# Tuning a minibinder against 30S ribosomal protein S23

The starting design is an 89-residue minibinder that lays its first and third helices against a largely helical surface of 30S ribosomal protein S23.

Target sequence: MRRKHHDLRLWQESMILVREIYEATEKFPRDEVYSLTNQMRRAAISVPSNIAEGAGRMGPKEFLQFLSIARGSLSELDTQIILAKDLGYLNDTRNIQNRIERIFSLFGGLMNSLKGKVAN

Starting binder: SEDEDYARLMNELNRLLFKIARSPTEKDVKKFIKLAIKIIRLHGKKFFSGVKLIAAMVRALAKVFPQYAKYYEEFFKFLAEWKEEVAKQ

Predicted starting complex, target first:
């Protein structure tokens, strides 16, 4: 079944990010399954999940609330990538970081558009 | 189990880290450092990668919120002593 949010570039990019995070964390030390690996994967999944939840709600106010949650999860993941680099678990993060930057930009555009609708 | 307790406490620490990042308070930084020390005491020998992760979190906080230096200093003093104690065993 195809839903309205499947046409959002924001959702599409966030789904690719999930796959990239699972691939990137695959070789983290096994101990991290209880901490950093799990935390990064959960943060990554939360992004498209909250975009989809918000898109299924009635009206732009609720959509904005879920987009805010999703953007917060992206910020968490961004920090966790920095921690993983500091620990030496990740070497080349350029692709993932560029994707995260694109997703932040897409959040900004969509959220600003929706805020205009709520204010009017 | 020890694994479940470690995972639960690390998730709590992670949540607190991002609470501080959004809205820092001395209370929350103090709570974070106390929880960090607790995890290392209880589980640091089994989950040494977690000790490194916690230290990286404290370094990140110290960089962004240097006004709470006394709590980061407490943590690193503890960590140094803990590492020396572990090395003797």
């Amino acid at each position: 079944m195809r839903r309205k949010h499947h046409d959002l570039r924001l959702w599409q990019e966030s789904m690719i990010l999930v796959r990239e995070i699972y691939e990137a964390t695959e070789k983290f030390p096994r101990d991290e399954v209880y901490s950093l690996t799990n935390q990064m994967r959960r943060a990554a999944i939360s992004v498209p999940s909250n975009i989809a939840e918000g898109a299924g709600r009635m009206g732009p106010k609720e959509f904005l609330q879920f987009l805010s949650i999703a953007r917060g999860s992206l910020s968490e993941l961004d920090t966790q990538i920095i921690l993983a680099k500091d620990l030496g678990y990740l070497n080349d993060t350029r692709n993932i970081q560029n994707r995260i930057e694109r997703i932040f930009s897409l959040f900004g555009g969509l959220m600003n558009s929706l805020k205009g609708k709520v204010a009017n | 189990s020890e694994d479940e307790d470690y995972a639960r406490l690390m998730n709590e620490l992670n949540r607190l880290l991002f609470k501080i990042a959004r809205s820092p308070t001395e209370k929350d930084v103090k709570k974070f450092i106390k929880l960090a020390i607790k995890i290392i005491r209880l589980h640091g020998k089994k989950f040494f990668s977690g000790v490194k992760l916690i230290a990286a979190m404290v370094r990140a906080l110290a960089k962004v919120f240097p006004q709470y230096a006394k709590y980061y200093e407490e943590f690193f003093k503890f960590l140094a002593e803990w590492k020396e104690e572990v090395a003797k065993q």

On binder helix 1, D3, Y6 and A7 gather around target Y34, M10 and N14 meet target Q39, and F18 lies against target E76 and T79. Binder F47, in a loop, also touches target Y34. On helix 3, S49 hydrogen-bonds to target D31, L53 and A56 cover target L87, and R59 forms a salt bridge with target D86.

All structures and binding changes here are computed predictions, with nothing measured. Each round alters the working design, the best variant so far.

## Round 1: D3W and Y6N

Binder D3 and Y6 both rest against target Y34, and D3 also hydrogen-bonds to it. If D3W and Y6N are applied, predicted binding drops sharply. No reliable pose emerges. Stripping a hydrogen bond and an aromatic neighbour from that tyrosine may be responsible, though the effects cannot be separated.

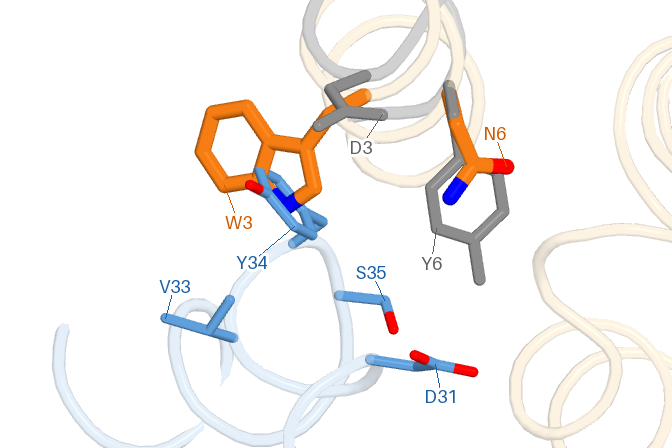
D3W and Y6N laid onto the earlier pose near target Y34 and S35, with old side chains gray, new ones orange and target residues blue. Here and below, any dashes link polar atoms that lie close in one sampled model; the text goes by what most predictions agree on, which may be fewer bonds.

## Round 2: A60L

Binder A60, on helix 3, has no steady contact with the target. Adding A60L should make binding much tighter, and it enters the working design. The leucine grazes target T79 and L83, and binder M57 now settles against L83 too. The longer side chain probably helps complete a hydrophobic patch that alanine cannot reach.

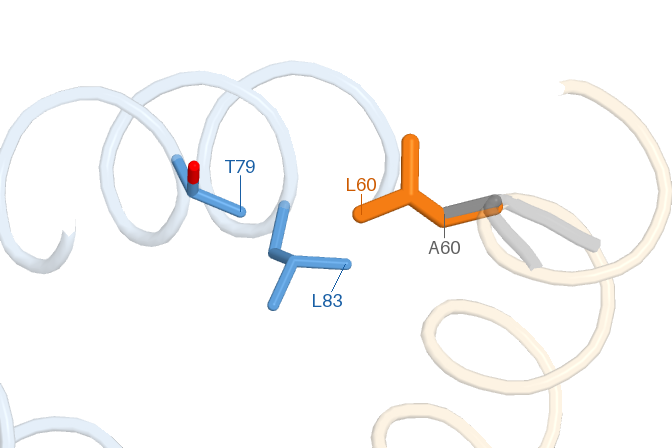
A60L beside target T79 and L83.

## Round 3: F18M

The ring of binder F18 lies across target E76 and T79. In the prediction, F18M seems to help binding, so it is kept. Methionine touches the same residues, while hydrogen bonds form from binder N11 to target Q39 and R42 and return between binder N14 and target E76. A slimmer, flexible side chain may let helix 1 seat better.

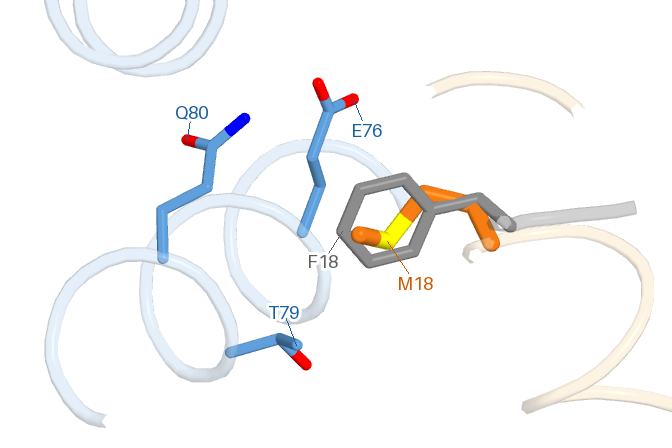
F18M with target E76, T79 and Q80.

## Round 4: N14Q and L53I

Binder N14 touches target Q39 and hydrogen-bonds to target E76 and Q80, while binder L53 nestles among target L36, L83 and L87. Relative to the working design, N14Q with L53I makes the predicted interaction far weaker. The binder can no longer be placed with confidence. Both substitutions look conservative, but a longer amide could misalign the hydrogen bonds, and branching nearer the backbone could spoil the leucine packing.

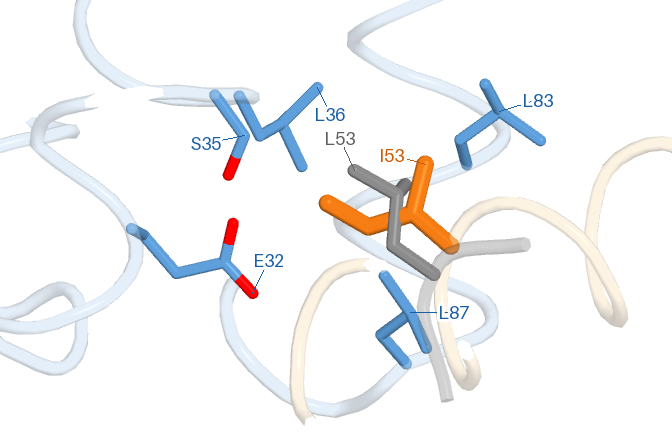
L53I among target L36, L83 and L87.

## Round 5: M57L

The binder is altered by M57L, at a helix 3 residue that leans on target L83. Its modelled grip is greatly loosened, and no dependable pose remains. Leucine is also hydrophobic, so the likely problem is shape: it is branched and has less reach than methionine.

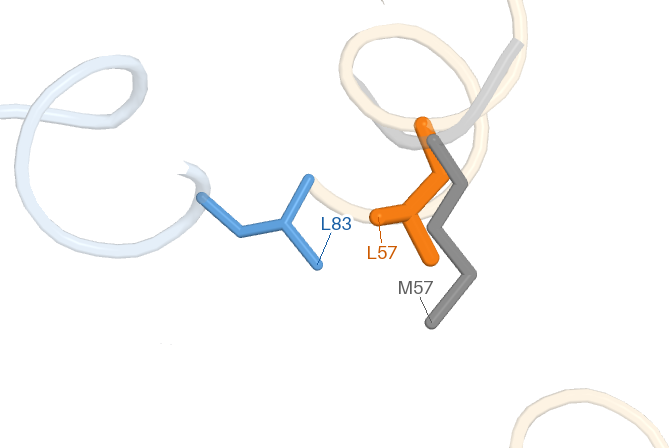
M57L laid onto the earlier pose beside target L83.

## Round 6: A7I and L17M

On helix 1, binder A7 sits against target Y34, and binder L17 just brushes target L83. With A7I and L17M applied, binding is predicted to fall. I7 still meets target Y34, M17 skims target T79, and binder L60 picks up target I82. However, binder D3 lets go of target Y34, and binder N11 loses its bond to target Q39. Extra bulk at position 7 may be nudging the helix away.

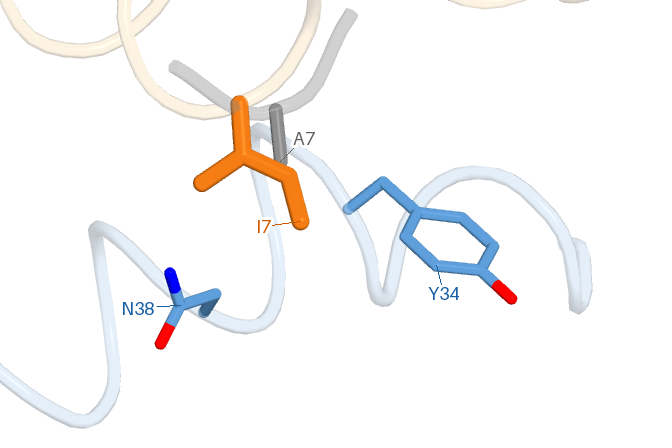
A7I with target Y34 and N38.

## Round 7: D3E and A21L

Binder D3 touches and hydrogen-bonds to target Y34, while A21, at the other end of helix 1, has no lasting contact. Adding D3E and A21L should tighten binding, and both are carried forward. E3 stays against target Y34 without the hydrogen bond, and L21 reaches target T79. That extra packing might contribute, but neither substitution is tested alone.

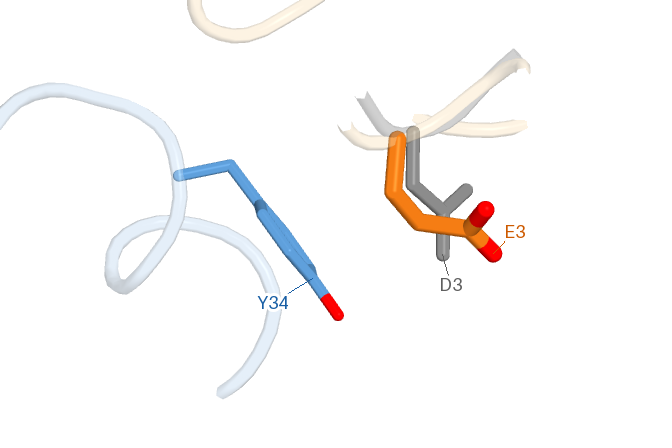
D3E beside target Y34.

## Round 8: R59P and L60V

Binder R59 pairs with target D86, and binder L60 now rests on target L83. The combination of R59P and L60V seems to hurt predicted binding badly. There is no trustworthy pose to inspect. Proline cannot make the salt bridge and probably distorts helix 3, while valine shortens the reach toward target L83.

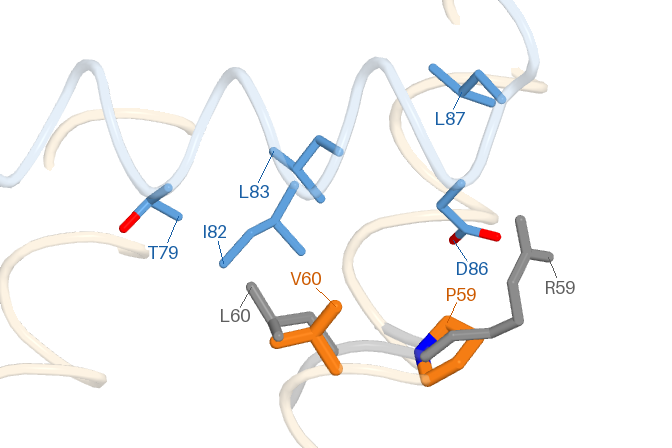
R59P and L60V laid onto the earlier pose near target L83 and D86.

## Round 9: N14W and K52R

Binder N14 contacts target Q39 and hydrogen-bonds to target E76, whereas binder K52 only grazes target L87. Compared with the working design, N14W with K52R makes the computed interaction much weaker.

W14 lies against target Q80 and L83. R52 presses on target L87 and hydrogen-bonds to its backbone and to target Y89. Yet binder A7, M10 and L21 lose their respective contacts with target Y34, Q39 and T79. These losses run along helix 1, suggesting that the bulky tryptophan displaces it.

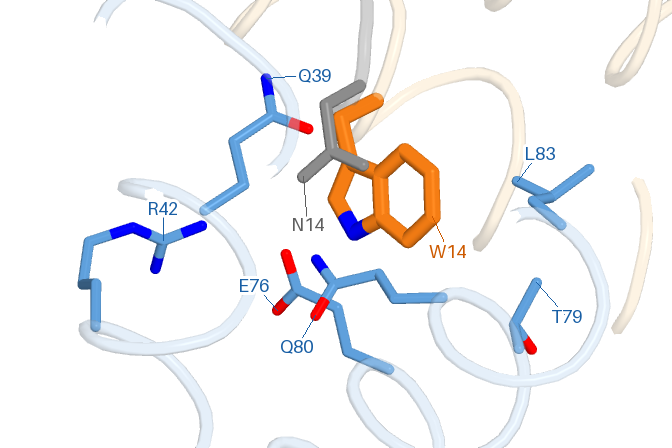
N14W with target Q39, E76, Q80 and L83.

## Round 10: A56R and M57Q

Helix 3 is altered by A56R and M57Q, where alanine touches target L87 and methionine touches target L83. The binder's predicted grip loosens. R56 lies along target D86 and L87, and Q57 still meets target L83, but binder R59 loses its salt bridge, and binder L21 and L60 come away from target T79 and L83. Arginine may crowd the salt bridge, and polar glutamine may suit the leucine less well.

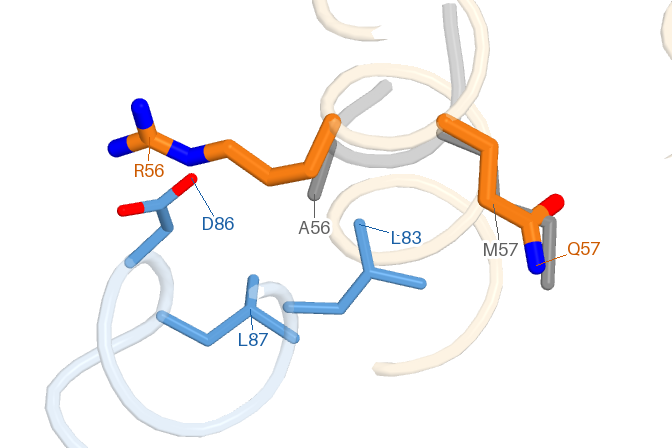
A56R and M57Q with target L83, D86 and L87.

## Round 11: A56K

Binder A56 sets its methyl group against target L87. If A56K is applied, computed binding falls steeply, leaving no convincing pose. A long, charged side chain probably fits this close hydrophobic contact poorly. The contacts do not explain why arginine, alongside M57Q, costs less.

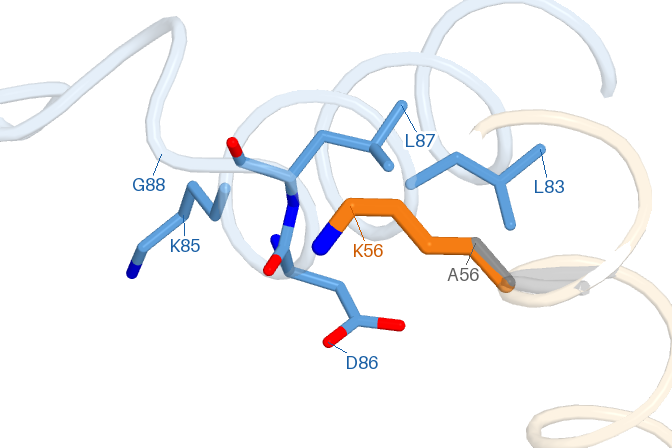
A56K laid onto the earlier pose near target L83, D86 and L87.

## Round 12: L53V and L60W

Binder L53 touches target L36, L83 and L87, sharing L83 with binder L60. Adding L53V and L60W is expected to make binding far weaker. V53 retains only target L87, and W60 moves to target I82. A new hydrogen bond from binder S49 to target E32 does not compensate. The likely cost is that both substituted positions give up target L83.

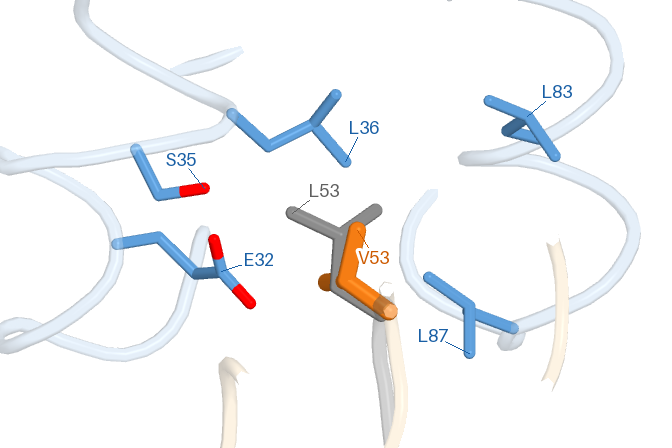
L53V among target L36, L83 and L87.

## Round 13: L21M and F48P

Binder L21 rests on target T79, and binder F48, at the start of helix 3, lightly touches target D31. Together, L21M and F48P seem to help modelled binding, and both join the working design. M21 has no steady target contact and P48 still only brushes target D31, so the contacts do not explain the gain. Proline often suits the first turn of a helix, which is one possible contribution.

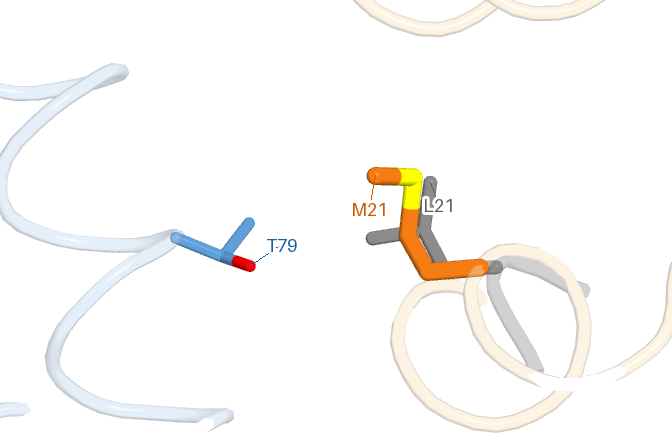
L21M beside target T79.

## Round 14: S49K and L53V

Binder S49 touches target E32 and makes hydrogen bonds with target D31, including a backbone bond. Binder L53 sits in the target's leucine cluster. Against the working design, S49K with L53V makes the predicted interaction much weaker.

K49 lies against target P29 and E32 without those bonds, and V53 only skims target Y34 and L87. Helix 1 also appears to slip: binder M10 and N11 replace E3 and A7 on target Y34, with M10 leaving target S35 and E3 moving to target V33. Weakening the helix 3 anchors plausibly lets the whole binder shift.

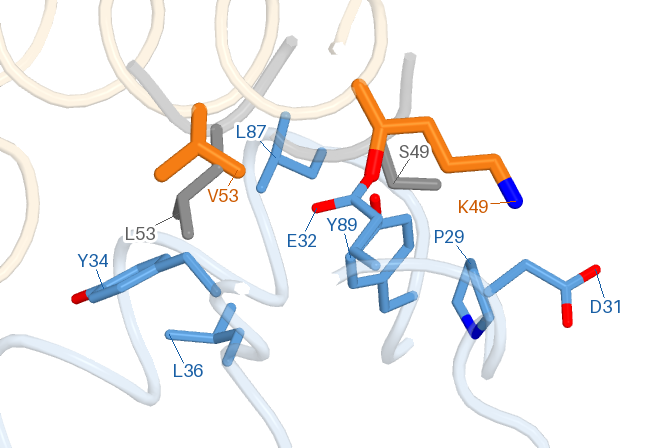
S49K and L53V with target P29, D31, E32 and L87.

## Round 15: Y6V

The binder is altered by Y6V, replacing a ring that covers target Y34 and S35. Its grip is predicted to slacken. Valine scarcely reaches target Y34, and binder N14 loses a hydrogen bond to target Q80. The broad aromatic surface probably helps hold helix 1 in position.

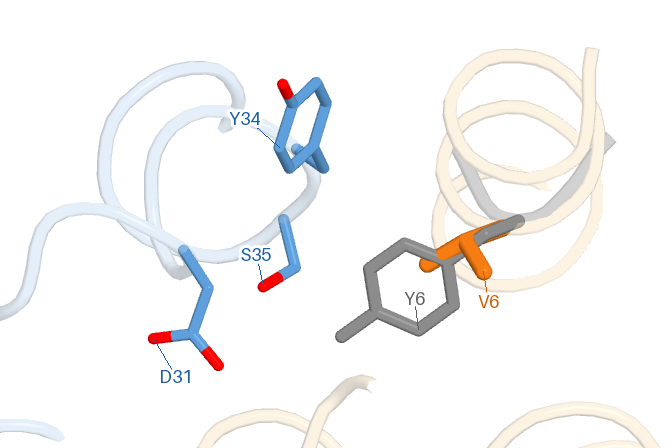
Y6V with target D31, Y34 and S35.

## Round 16: A7I and M18H

Binder A7 touches target Y34, and binder M18 spans target E76 and T79. If A7I and M18H are introduced, predicted binding goes down. Both new residues keep the same partners, so the contacts offer no explanation. A7I also appears in round 6, which casts suspicion on it, but histidine may simply fit less well than flexible methionine.

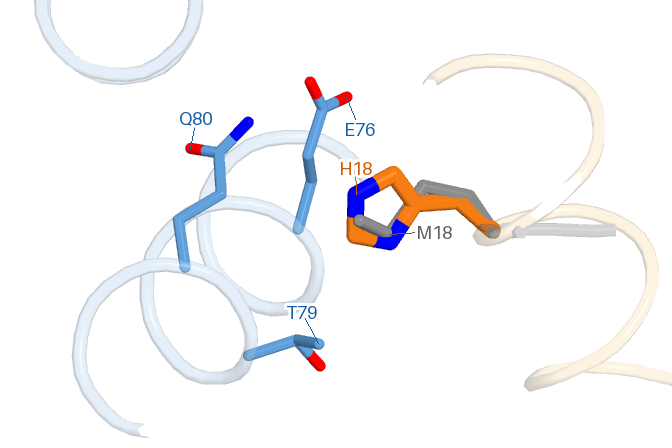
M18H with target E76, T79 and Q80.

## Round 17: M10N and A56N

Binder M10 lies on target S35 and shares a backbone hydrogen bond with target Q39, while binder A56 meets target L87. Adding M10N and A56N should weaken binding greatly. No reliable arrangement of the complex is found. Each substitution puts an amide in place of a nonpolar contact, and burying these without suitable partners is probably costly.

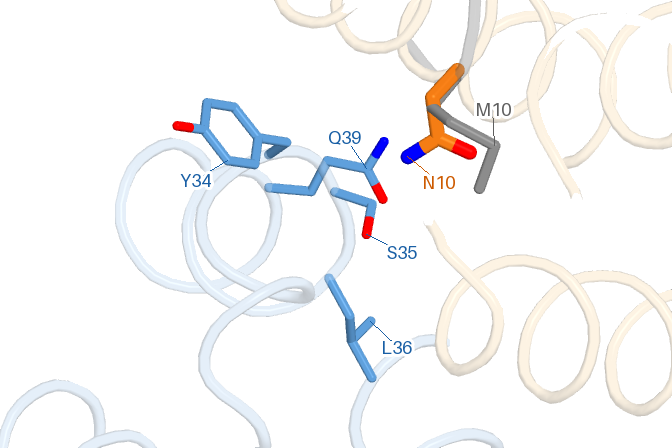
M10N laid onto the earlier pose near target S35 and Q39.

## Round 18: F47H and S49N

Binder F47 leans on target Y34, and binder S49 bonds to target D31 while touching target E32. The pairing of F47H and S49N seems to hurt predicted binding. H47 only grazes target E32, though N49 keeps a hydrogen bond to target D31. Binder E3 and A7 leave target Y34, and binder M10 leaves target S35, suggesting that this corner of the binder also steadies helix 1.

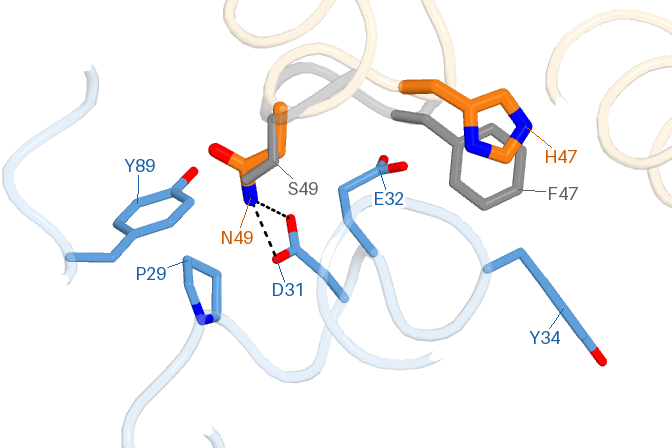
F47H and S49N with target D31, E32 and Y34.

## The final design: D3E, F18M, A21M, F48P and A60L

The best variant is the working design from round 13. It has a confidently modelled interface and is predicted to bind far better than the start.

Final binder: SEEEDYARLMNELNRLLMKIMRSPTEKDVKKFIKLAIKIIRLHGKKFPSGVKLIAAMVRLLAKVFPQYAKYYEEFFKFLAEWKEEVAKQ

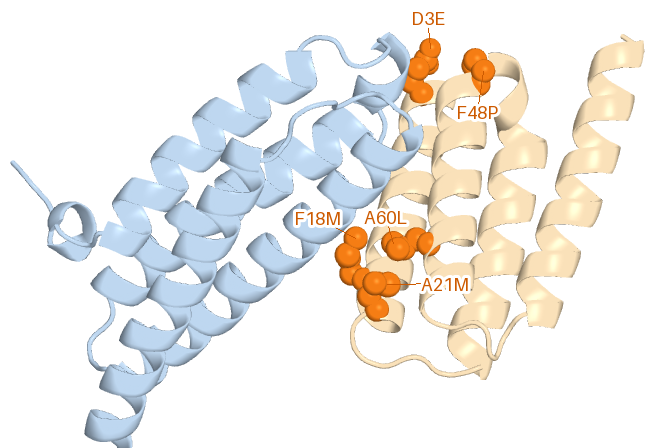
The whole final complex, with the target pale blue, the binder pale orange and side chains that differ from the start as orange spheres.

## What this target wants from a binder

The predictions favor closely fitted hydrophobic side chains over target L36, L83 and L87. On binder helix 3, single substitutions support a small alanine at 56, an unbranched methionine at 57 and leucine at 60. Leucine also appears preferred at 53, although it is only ever changed alongside another residue. Polar contacts flank this patch, with binder S49 bonding to target D31 and binder R59 pairing with target D86.

Around target Y34 and S35, the favored binder has aromatic residues at 6 and 47, alanine at 7 and methionine at 10. Further along helix 1, asparagines at 11 and 14 serve the polar patch of target Q39, E76 and Q80, and methionine fares better than phenylalanine at 18. Binder E3, M21 and P48 arrive in paired substitutions, so their individual worth is uncertain.

The predictions argue against lysine at 56, leucine at 57 and valine at 6. Paired substitutions also caution against extra bulk at 7, 14 or 49, β-branched residues at 53, polar replacements for nonpolar contacts, and proline within helix 3. New contacts are no guarantee of better predicted binding when those already seating the helices are lost.